Researcher: The target is a luciferase-like domain-containing protein from the Terrabacteria group.

Target sequence: MHIPLSVEFTDDVDEAAKRHARGYGFTFGAMGSERNNFYKNAFARQGFADEVNLVQRLWREGRRDEARDQVPTELALKANLIGTPEMVRERLRVYRDAGVTTIRVGLAGDGPEAQMDTLGQLMSLVNEVDAESVSAS

Starting nanobody, numbered sequentially along the chain: QVQLVESGGGLVQAGGSLRLSCAASGSVSRINMIGWYRQAPGKERELVAAIIKRFRILYYADSVKGRFTISRDNAKNTVYLQMNSLKPEDTAVYYCAAYLSSGTPEYWGQGTQVTVSS

Predicted starting complex, target first:
């Protein structure tokens, strides 16, 4: 998988989820072939089949803004680390419990200072989630 | 309490490769993240790659993803930055930095120069 998980801490969860969801218009519409789009097929198997097929169809018809608008925000929240610190902590627990050992991330933020703040918050949450497991030993 | 020593820099032609090493010593169990930063002349220091603890969350700046790979050898307390397909714009002093409990780097290495000729 070549697309990293986005990391964004915000109280305006709906705005952030919509903004991140719009990026999947290109992913579902332009990447791969209609039958061999790995990302589209993965989310179709997760129950988003009608939505991702609509996005691909709109994109391939040249209706790119409409395609971007049709990506479900729930899809973006499930596929990324977006929201309040507690929401992100819970997603990290989900990945930990699923046995995920390596996660590539992209950092939200305008400029290096904001991105470093995001990374620092992520580091703190990862350490907390890891400590939950280590303390049992 | 933590010491970091970088190595592996040098002069390389565009398209070439280098591997940087960051050897950590001292209170290494307190390190929660190691980041590689670079600073080109006249520019601010920027984070290019980072690796967080044994959960292995990996970050790459957009300018280097697909070309750089960060990795860790826990037995040697060493973090590596494999740099492939180097470009002249990768020319910079590269620093490793260690994060303990705070969200900002607390310890820095001395830096190692990477120069990519066109």
């Amino acid at each position: 998988m070549h697309i990293p998980l986005s990391v964004e801490f915000t109280d305006d969860v709906d705005e952030a989820a919509k903004r991140h969801a719009r990026g999947y218009g290109f992913t579902f519409g332009a990447m791969g072939s209609e039958r061999n789009n790995f990302y589209k097929n993965a989310f179709a198997r997760q129950g988003f089949a009608d939505e991702v097929n609509l996005v691909q169809r709109l994109w391939r018809e040249g209706r790119r803004d409409e395609a971007r608008d049709q990506v479900p925000t729930e899809l973006a929240l499930k596929a990324n680390l977006i929201g309040t610190p507690e929401m992100v902590r819970e997603r990290l627990r989900v990945y930990r419990d699923a046995g995920v050992t390596t996660i590539r991330v992209g950092l939200a933020g305008d400029g290096p200072e904001a991105q470093m703040d995001t990374l620092g918050q992520l580091m703190s949450l990862v350490n907390e989630v890891d400590a939950e497991s280590v303390s049992a030993s | 309490q933590v010491q970091l020593v970088e190595s592996g820099g040098g002069l390389v032609q565009a398209g070439g490769s280098l591997r940087l090493s960051c050897a950590a010593s001292g209170s290494v169990s307190r390190i929660n993240m190691i980041g590689w930063y670079r600073q080109a002349p006249g520019k601010e220091r920027e984070l290019v790659a980072a690796i967080i603890k044994r959960f292995r969350i990996l970050y790459y700046a957009d300018s280097v993803k697909g070309r750089f790979t960060i990795s860790r050898d826990n037995a040697k307390n060493t973090v590596y930055l494999q740099m492939n397909s180097l470009k002249p714009e990768d020319t910079a002093v590269y620093y490793c930095a260690a994060y303990l409990s705070s969200g900002t780097p607390e310890y820095w290495g001395q830096g190692t120069q990477v120069t990519v000729s066109s």

Modeller: All structures and binding outcomes here are computer predictions from a model of the interface, not measurements.

Researcher: Assume the binder has lysine in place of Arg56 and threonine in place of Ile57. In CDR2, Arg56 pairs its backbone with the target's Ile103, and Ile57 rests against the target's Ile103, Val105, Leu122 and Val126. Is binding predicted to drop?

Modeller: No, it's predicted to stay level, so the starting design remains the baseline. Lys56 adds a backbone hydrogen bond to the target's Thr101 and touches Thr102, while the smaller Thr57 loses Leu122 and Val126. Gain and loss may cancel.

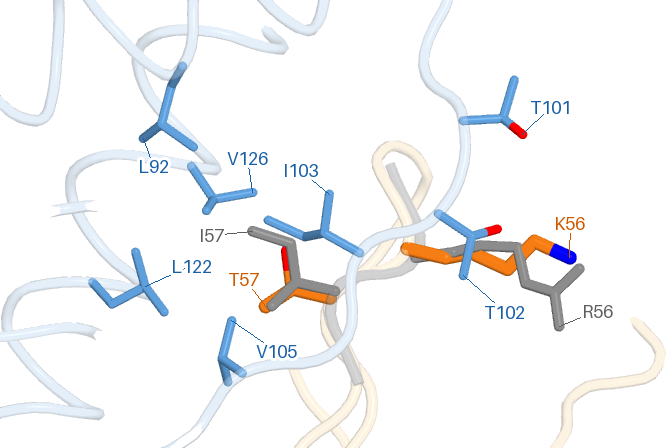
Lys56 and Thr57 near the target's Thr101, Ile103 and Val105, with old side chains gray, new ones orange and target residues blue. Here and below, any dashes link polar atoms that lie close in one sampled model; only those that persist from model to model count as bonds in the text.

Researcher: Phe55 lies against the target's Arg96, Ile103 and Val126. Leucine in place of Phe55, with valine in place of Ile57: keep or toss?

Modeller: Keep; predicted binding improves, and this mutant becomes the baseline. Leu55 meets the target's Thr101 and Ile103, and Val57 retains only Val105. Smaller hydrophobic side chains may settle more easily beside the target's strand, but the contacts don't show why, or which edit matters.

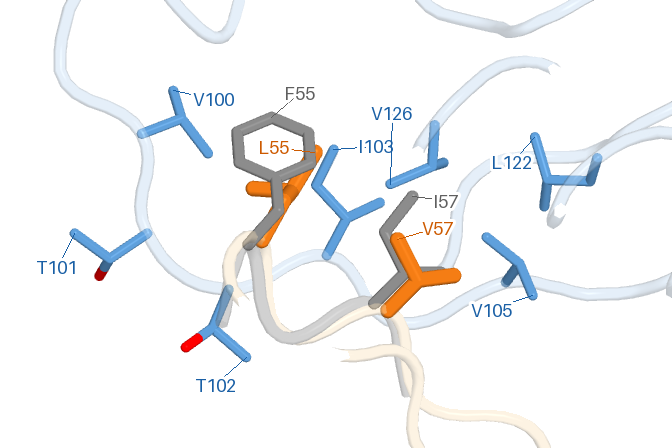
Leu55 and Val57 with the target's Thr101, Ile103 and Val105.

Researcher: Suppose we put methionine in place of Ile52 and glutamate in place of Leu58. Ile52 touches the target's Met123 and Val126; Leu58 touches its Thr102 and pairs backbones with Ile103 and Val105. What happens to binding?

Modeller: Probably little change, and neither edit is kept. Met52 additionally reaches the target's Leu119 and Leu122. Glu58 preserves the pairing and forms a salt bridge with the target's Arg104, as the binder's Arg54 does with Asp130. Exposed charges must give up water to pair, which may cancel the benefit.

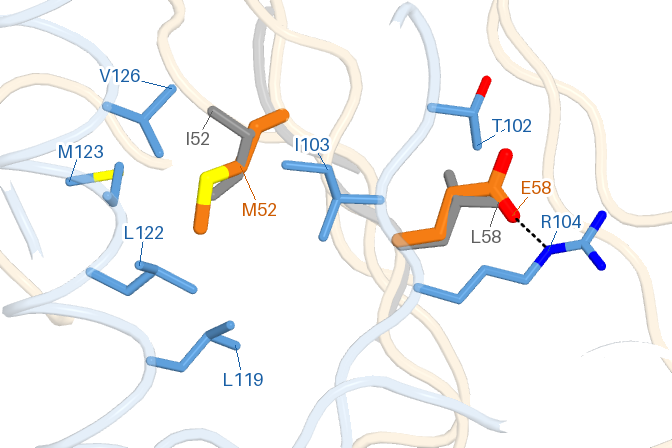
Met52 and Glu58 with the target's Arg104, Leu119, Leu122 and Met123.

Researcher: Assume glutamine in place of Arg54, which contacts the target's Asp130, and alanine in place of CDR3's Ser101, which grazes the target's Met123. Does predicted binding fall?

Modeller: No, it holds level, and the baseline stands. Gln54 only brushes the target's Thr101 and Asp130, Ala101 still grazes Met123, and the binder's Leu55 loses the target's Ile103. Neither original side chain seems essential.

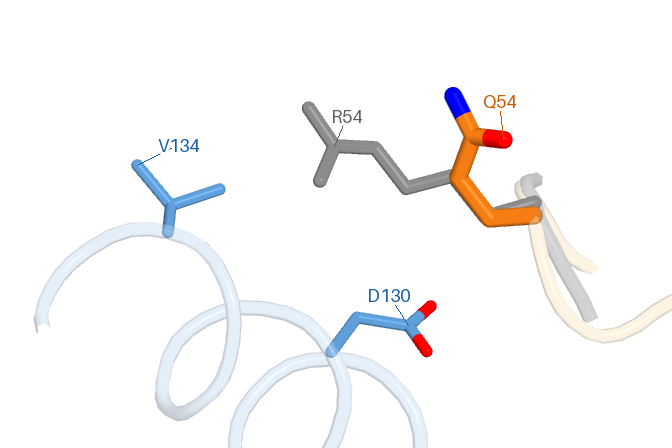
Gln54 with the target's Asp130 and Val134.

Researcher: In CDR3, Tyr99 leans on the target's Met123 and Ser102 skims it. Valine in place of Tyr99, with lysine in place of Ser102: keep or toss?

Modeller: Toss; predicted binding worsens. Val99 still touches the target's Met123, while Lys102 finds no lasting partner. Valine may cover the methionine less well than a ring does, though the lysine could also be responsible.

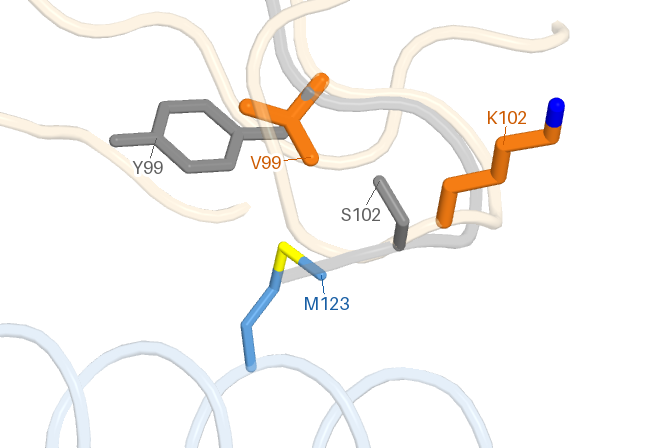
Val99 and Lys102 with the target's Met123.

Researcher: Suppose we introduce asparagine in place of Tyr59, which sits against the target's Leu107 and Leu119. What would binding do?

Modeller: It would probably weaken sharply, so Tyr59 stays. The model cannot place this mutant reliably on the target. A short polar side chain presumably cannot replace an aromatic ring against those leucines.

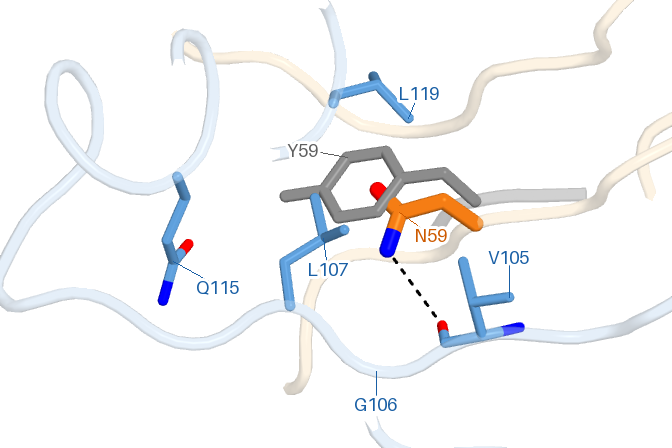
Asn59 with the target's Val105, Leu107 and Leu119.

Researcher: Assume glycine in place of Leu55, which meets the target's Thr101 and Ile103, and methionine in place of Leu100, which brushes the target's Met123. Is binding predicted to drop?

Modeller: Yes, steeply, and both edits are discarded. No dependable binding arrangement emerges. Glycine removes a hydrophobic side chain and may loosen CDR2, although its effect can't be separated from the methionine's.

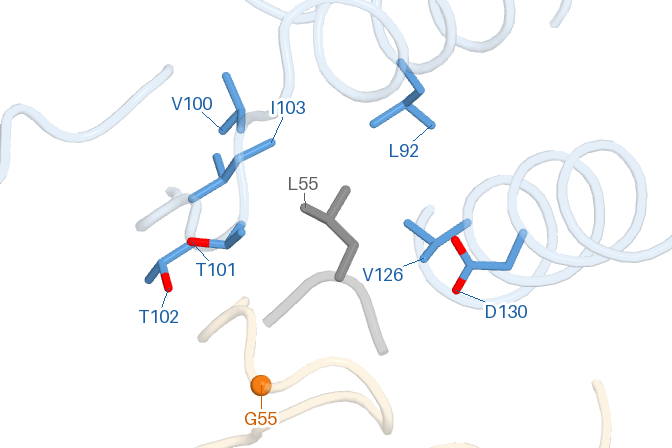
Gly55, overlaid on the earlier design's pose, near the target's Thr101, Ile103 and Val126.

Researcher: CDR1's Asn32 contacts the target's Met123 and Asn127, and Leu58 lies along the target's strand by Thr102. Serine in place of Asn32, with tyrosine in place of Leu58: keep or toss?

Modeller: Toss; binding is predicted to worsen. Ser32 hydrogen-bonds to the target's Asn127 and Tyr58 keeps the backbone pairing. The binder's Arg54 gains a salt bridge to Asp130, and Leu55 reaches Val126, but Arg56 loses its backbone bond to the target's Ile103. Fraying of the strand pairing may outweigh those gains.

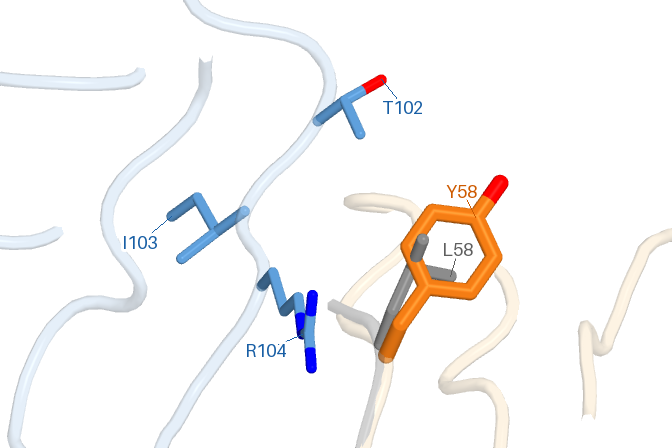
Tyr58 with the target's Thr102, Ile103 and Arg104.

Researcher: Suppose we use phenylalanine in place of both Leu58, on the target's strand, and Tyr99, on the target's Met123. What happens to binding?

Modeller: It would likely weaken greatly, so the baseline stands. The model finds no trustworthy placement. Both mutants with a ring at 58 fare poorly, as do both lacking Tyr99, but each has another edit, so the cause is unresolved.

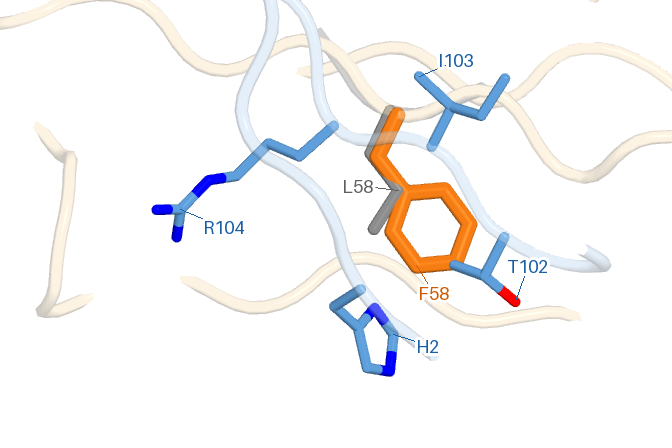
Phe58 with the target's His2, Thr102, Ile103 and Arg104.

Researcher: Assume phenylalanine in place of Ala50, which only just reaches the target's Leu119. Is binding expected to drop?

Modeller: Yes, it's predicted to drop heavily, and Ala50 stays. The complex no longer takes a well-defined shape. Alanine's light contact probably hides a tight space, where a ring would crowd the target or neighbouring binder residues.

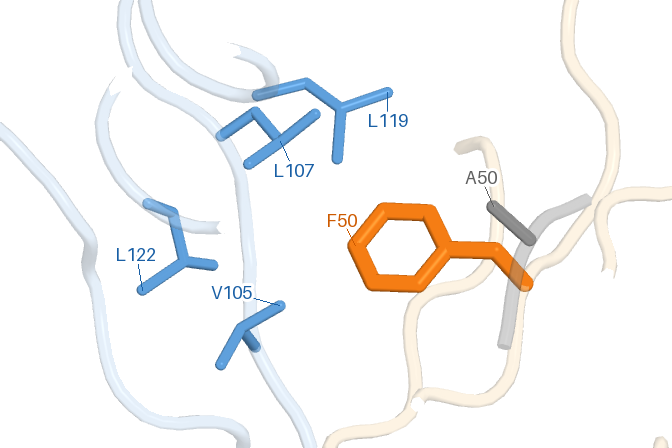
Phe50 with the target's Val105, Leu107, Leu119 and Leu122.

Researcher: Lys53 makes glancing contact with the target's Val126 and Asp130. Isoleucine in place of Lys53: keep or toss?

Modeller: Keep; predicted binding improves, giving a new baseline. Ile53 has no persistent contact with the target, but the binder's Leu55 now rests on the target's Val126. The benefit seems indirect: a branched side chain may hold the loop in a more suitable shape.

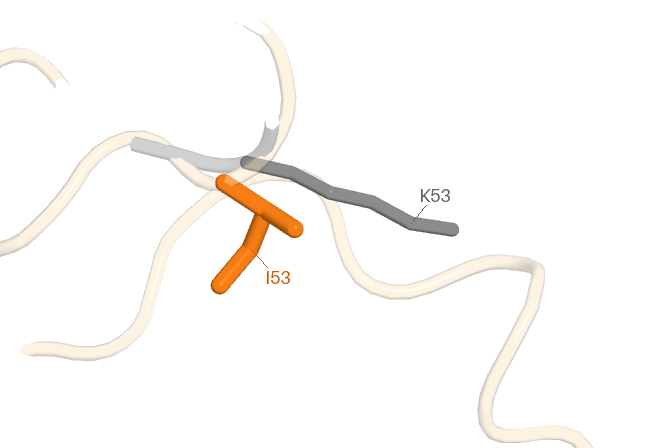
Ile53, with no target residue near enough to be drawn.

Researcher: Suppose we put alanine in place of Arg54 and asparagine in place of Arg56. In this baseline, Arg54 forms a salt bridge with the target's Asp130, and Arg56 hydrogen-bonds to the target's Thr102 and Ile103 backbone. What would binding do?

Modeller: It would likely improve, and both edits join the baseline. Ala54 touches the target's Asp130 without the salt bridge. Asn56 retains the old bonds and adds one to the target's Thr101 backbone, while the binder's Val57 regains Ile103. A short amide may suit this polar loop better than a long, flexible arginine, though either edit could account for the gain.

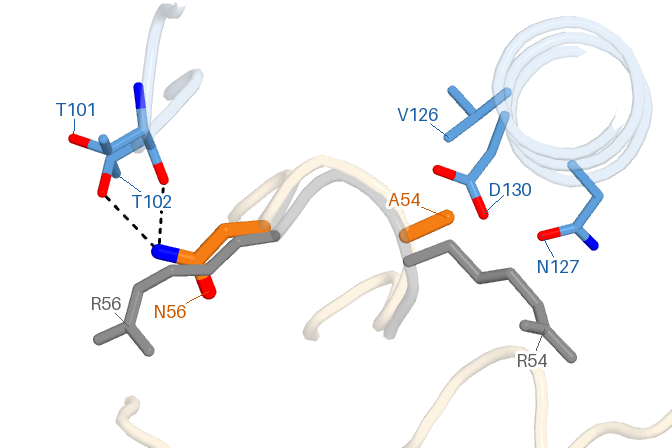
Ala54 and Asn56 with the target's Thr101, Thr102 and Asp130.

Researcher: Assume arginine in place of Asn32, which touches the target's Met123 and Asn127, and leucine in place of CDR3's Gly103, which skims the target's Gly120. Is binding predicted to drop?

Modeller: No, it's predicted to stay level, and neither edit is carried forward. Arg32 meets the same residues, and Leu103 sits more fully against the target's Gly120. This edge of the site seems to accept extra bulk without rewarding it.

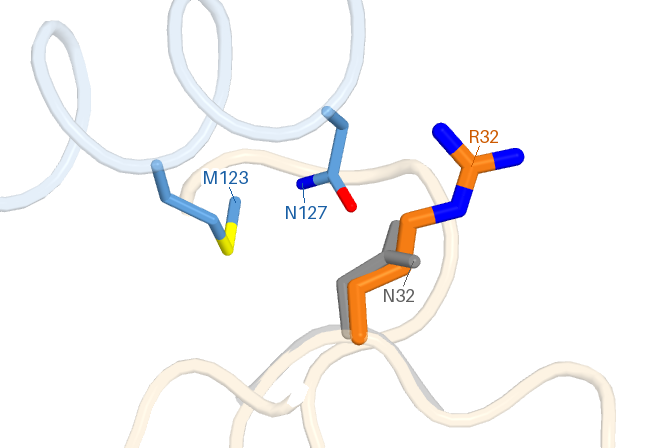
Arg32 with the target's Met123 and Asn127.

Researcher: Leu58 now contacts the target's Thr102 and Arg104 alongside its backbone pairing, and Ser102 grazes the target's Met123. Methionine in place of Leu58, with alanine in place of Ser102: keep or toss?

Modeller: Toss; predicted binding is far worse. Met58 keeps the same contacts, and Ala102 lightly touches the target's Gly120, Met123 and Ser124. The binder's Asn56 loses its hydrogen bond to the target's Thr102, but that hardly explains so large a fall.

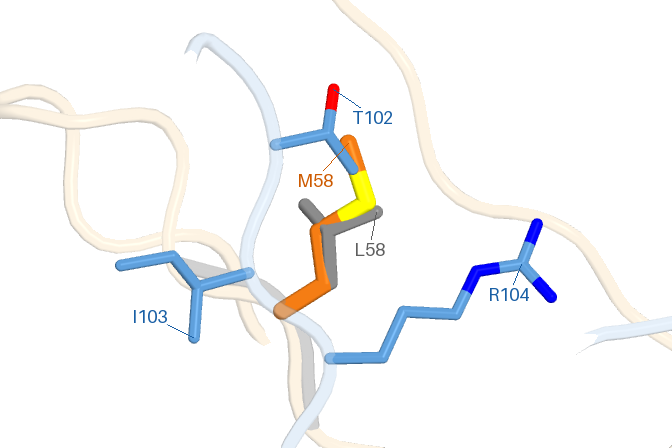
Met58 with the target's Thr102, Ile103 and Arg104.

Researcher: Suppose we introduce asparagine in place of Leu55, now lying against the target's Arg96 and Val126. What happens to binding?

Modeller: It would probably weaken, so Leu55 stays. Asn55 makes only faint contacts. The binder's Asn56 loses its hydrogen bonds to the target's Thr101 and Thr102, and Val57 loses Ile103. The similarly sized leucine probably anchors the loop through hydrophobic contact and positions its neighbours, which fits the glycine mutant too.

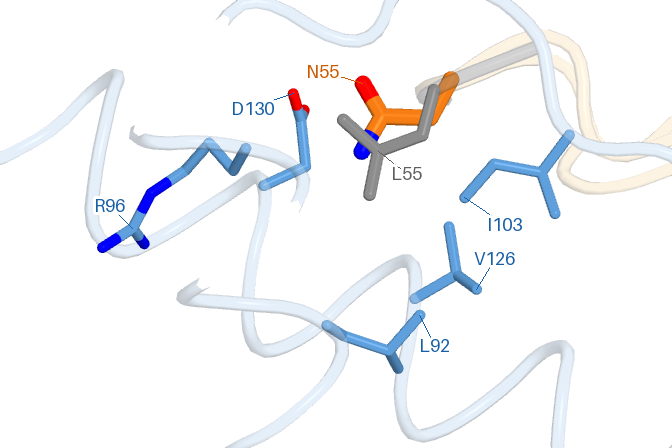
Asn55 with the target's Arg96, Ile103, Val126 and Asp130.

Researcher: Assume valine in place of Ile34, which has no regular target contact, and arginine in place of Ser101, which brushes the target's Met123. Does predicted binding fall?

Modeller: No, it stays about level, and the baseline is unchanged. Val34 remains clear of the target, and Arg101 only skims its Met123 and Ser124. Since alanine is also tolerated at the binder's position 101, that position looks peripheral.

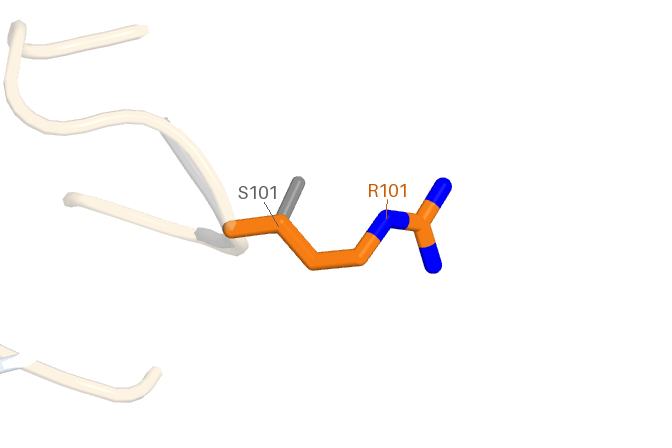
Arg101, with no target residue near enough to be drawn.

Researcher: Ile52 nestles against the target's Leu122, Met123 and Val126. Tyrosine in place of Ile52: keep or toss?

Modeller: Toss; binding is predicted to be much worse. The model settles on no credible complex. This helix face accommodates flexible methionine, so tyrosine's broad, rigid ring with its polar tip probably fits badly.

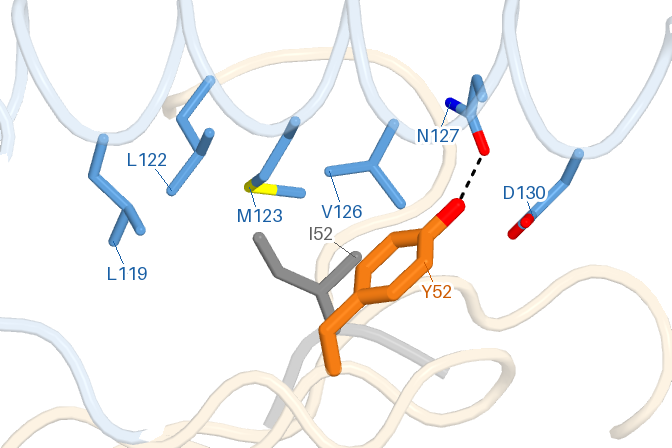
Tyr52 with the target's Leu119, Leu122, Met123 and Val126.

Researcher: Which design comes out best overall?

Modeller: The one carrying Ile53, Ala54, Leu55, Asn56 and Val57, all in CDR2. Its predicted binding is far better than the starting design's, and its interface is modelled with confidence.

Final sequence: QVQLVESGGGLVQAGGSLRLSCAASGSVSRINMIGWYRQAPGKERELVAAIIIALNVLYYADSVKGRFTISRDNAKNTVYLQMNSLKPEDTAVYYCAAYLSSGTPEYWGQGTQVTVSS

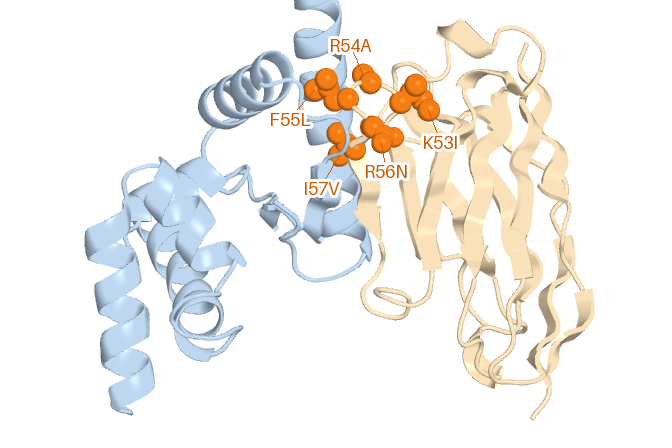
The final complex, with the target pale blue, the binder pale orange and side chains that differ from the start as orange spheres.

Researcher: What does this target want from a binder?

Modeller: The predictions favor backbone pairing along one strand and hydrophobic cover for the neighbouring helix. The binder's Asn56 and Leu58 pair with the target's Ile103 and Val105, and Asn56 also hydrogen-bonds to its Thr101 and Thr102. Aliphatic side chains suit binder positions 52, 55 and 57, which gather around the target's Val126. Isoleucine at 53 seems to help indirectly, and alanine suffices at 54.

They also favor keeping the binder's Tyr59 against the target's Leu107. The binder's Met33 and Tyr99 cover the target's Met123, and framework Leu47 meets its Met116.

Avoid large rings at binder positions 50 and 52, and short polar side chains at 55 and 59. Leu58, Tyr99 and Ser102 are safest left in the binder, though that evidence comes only from paired edits. Extra salt bridges and bulk at the rim bring no clear predicted gain.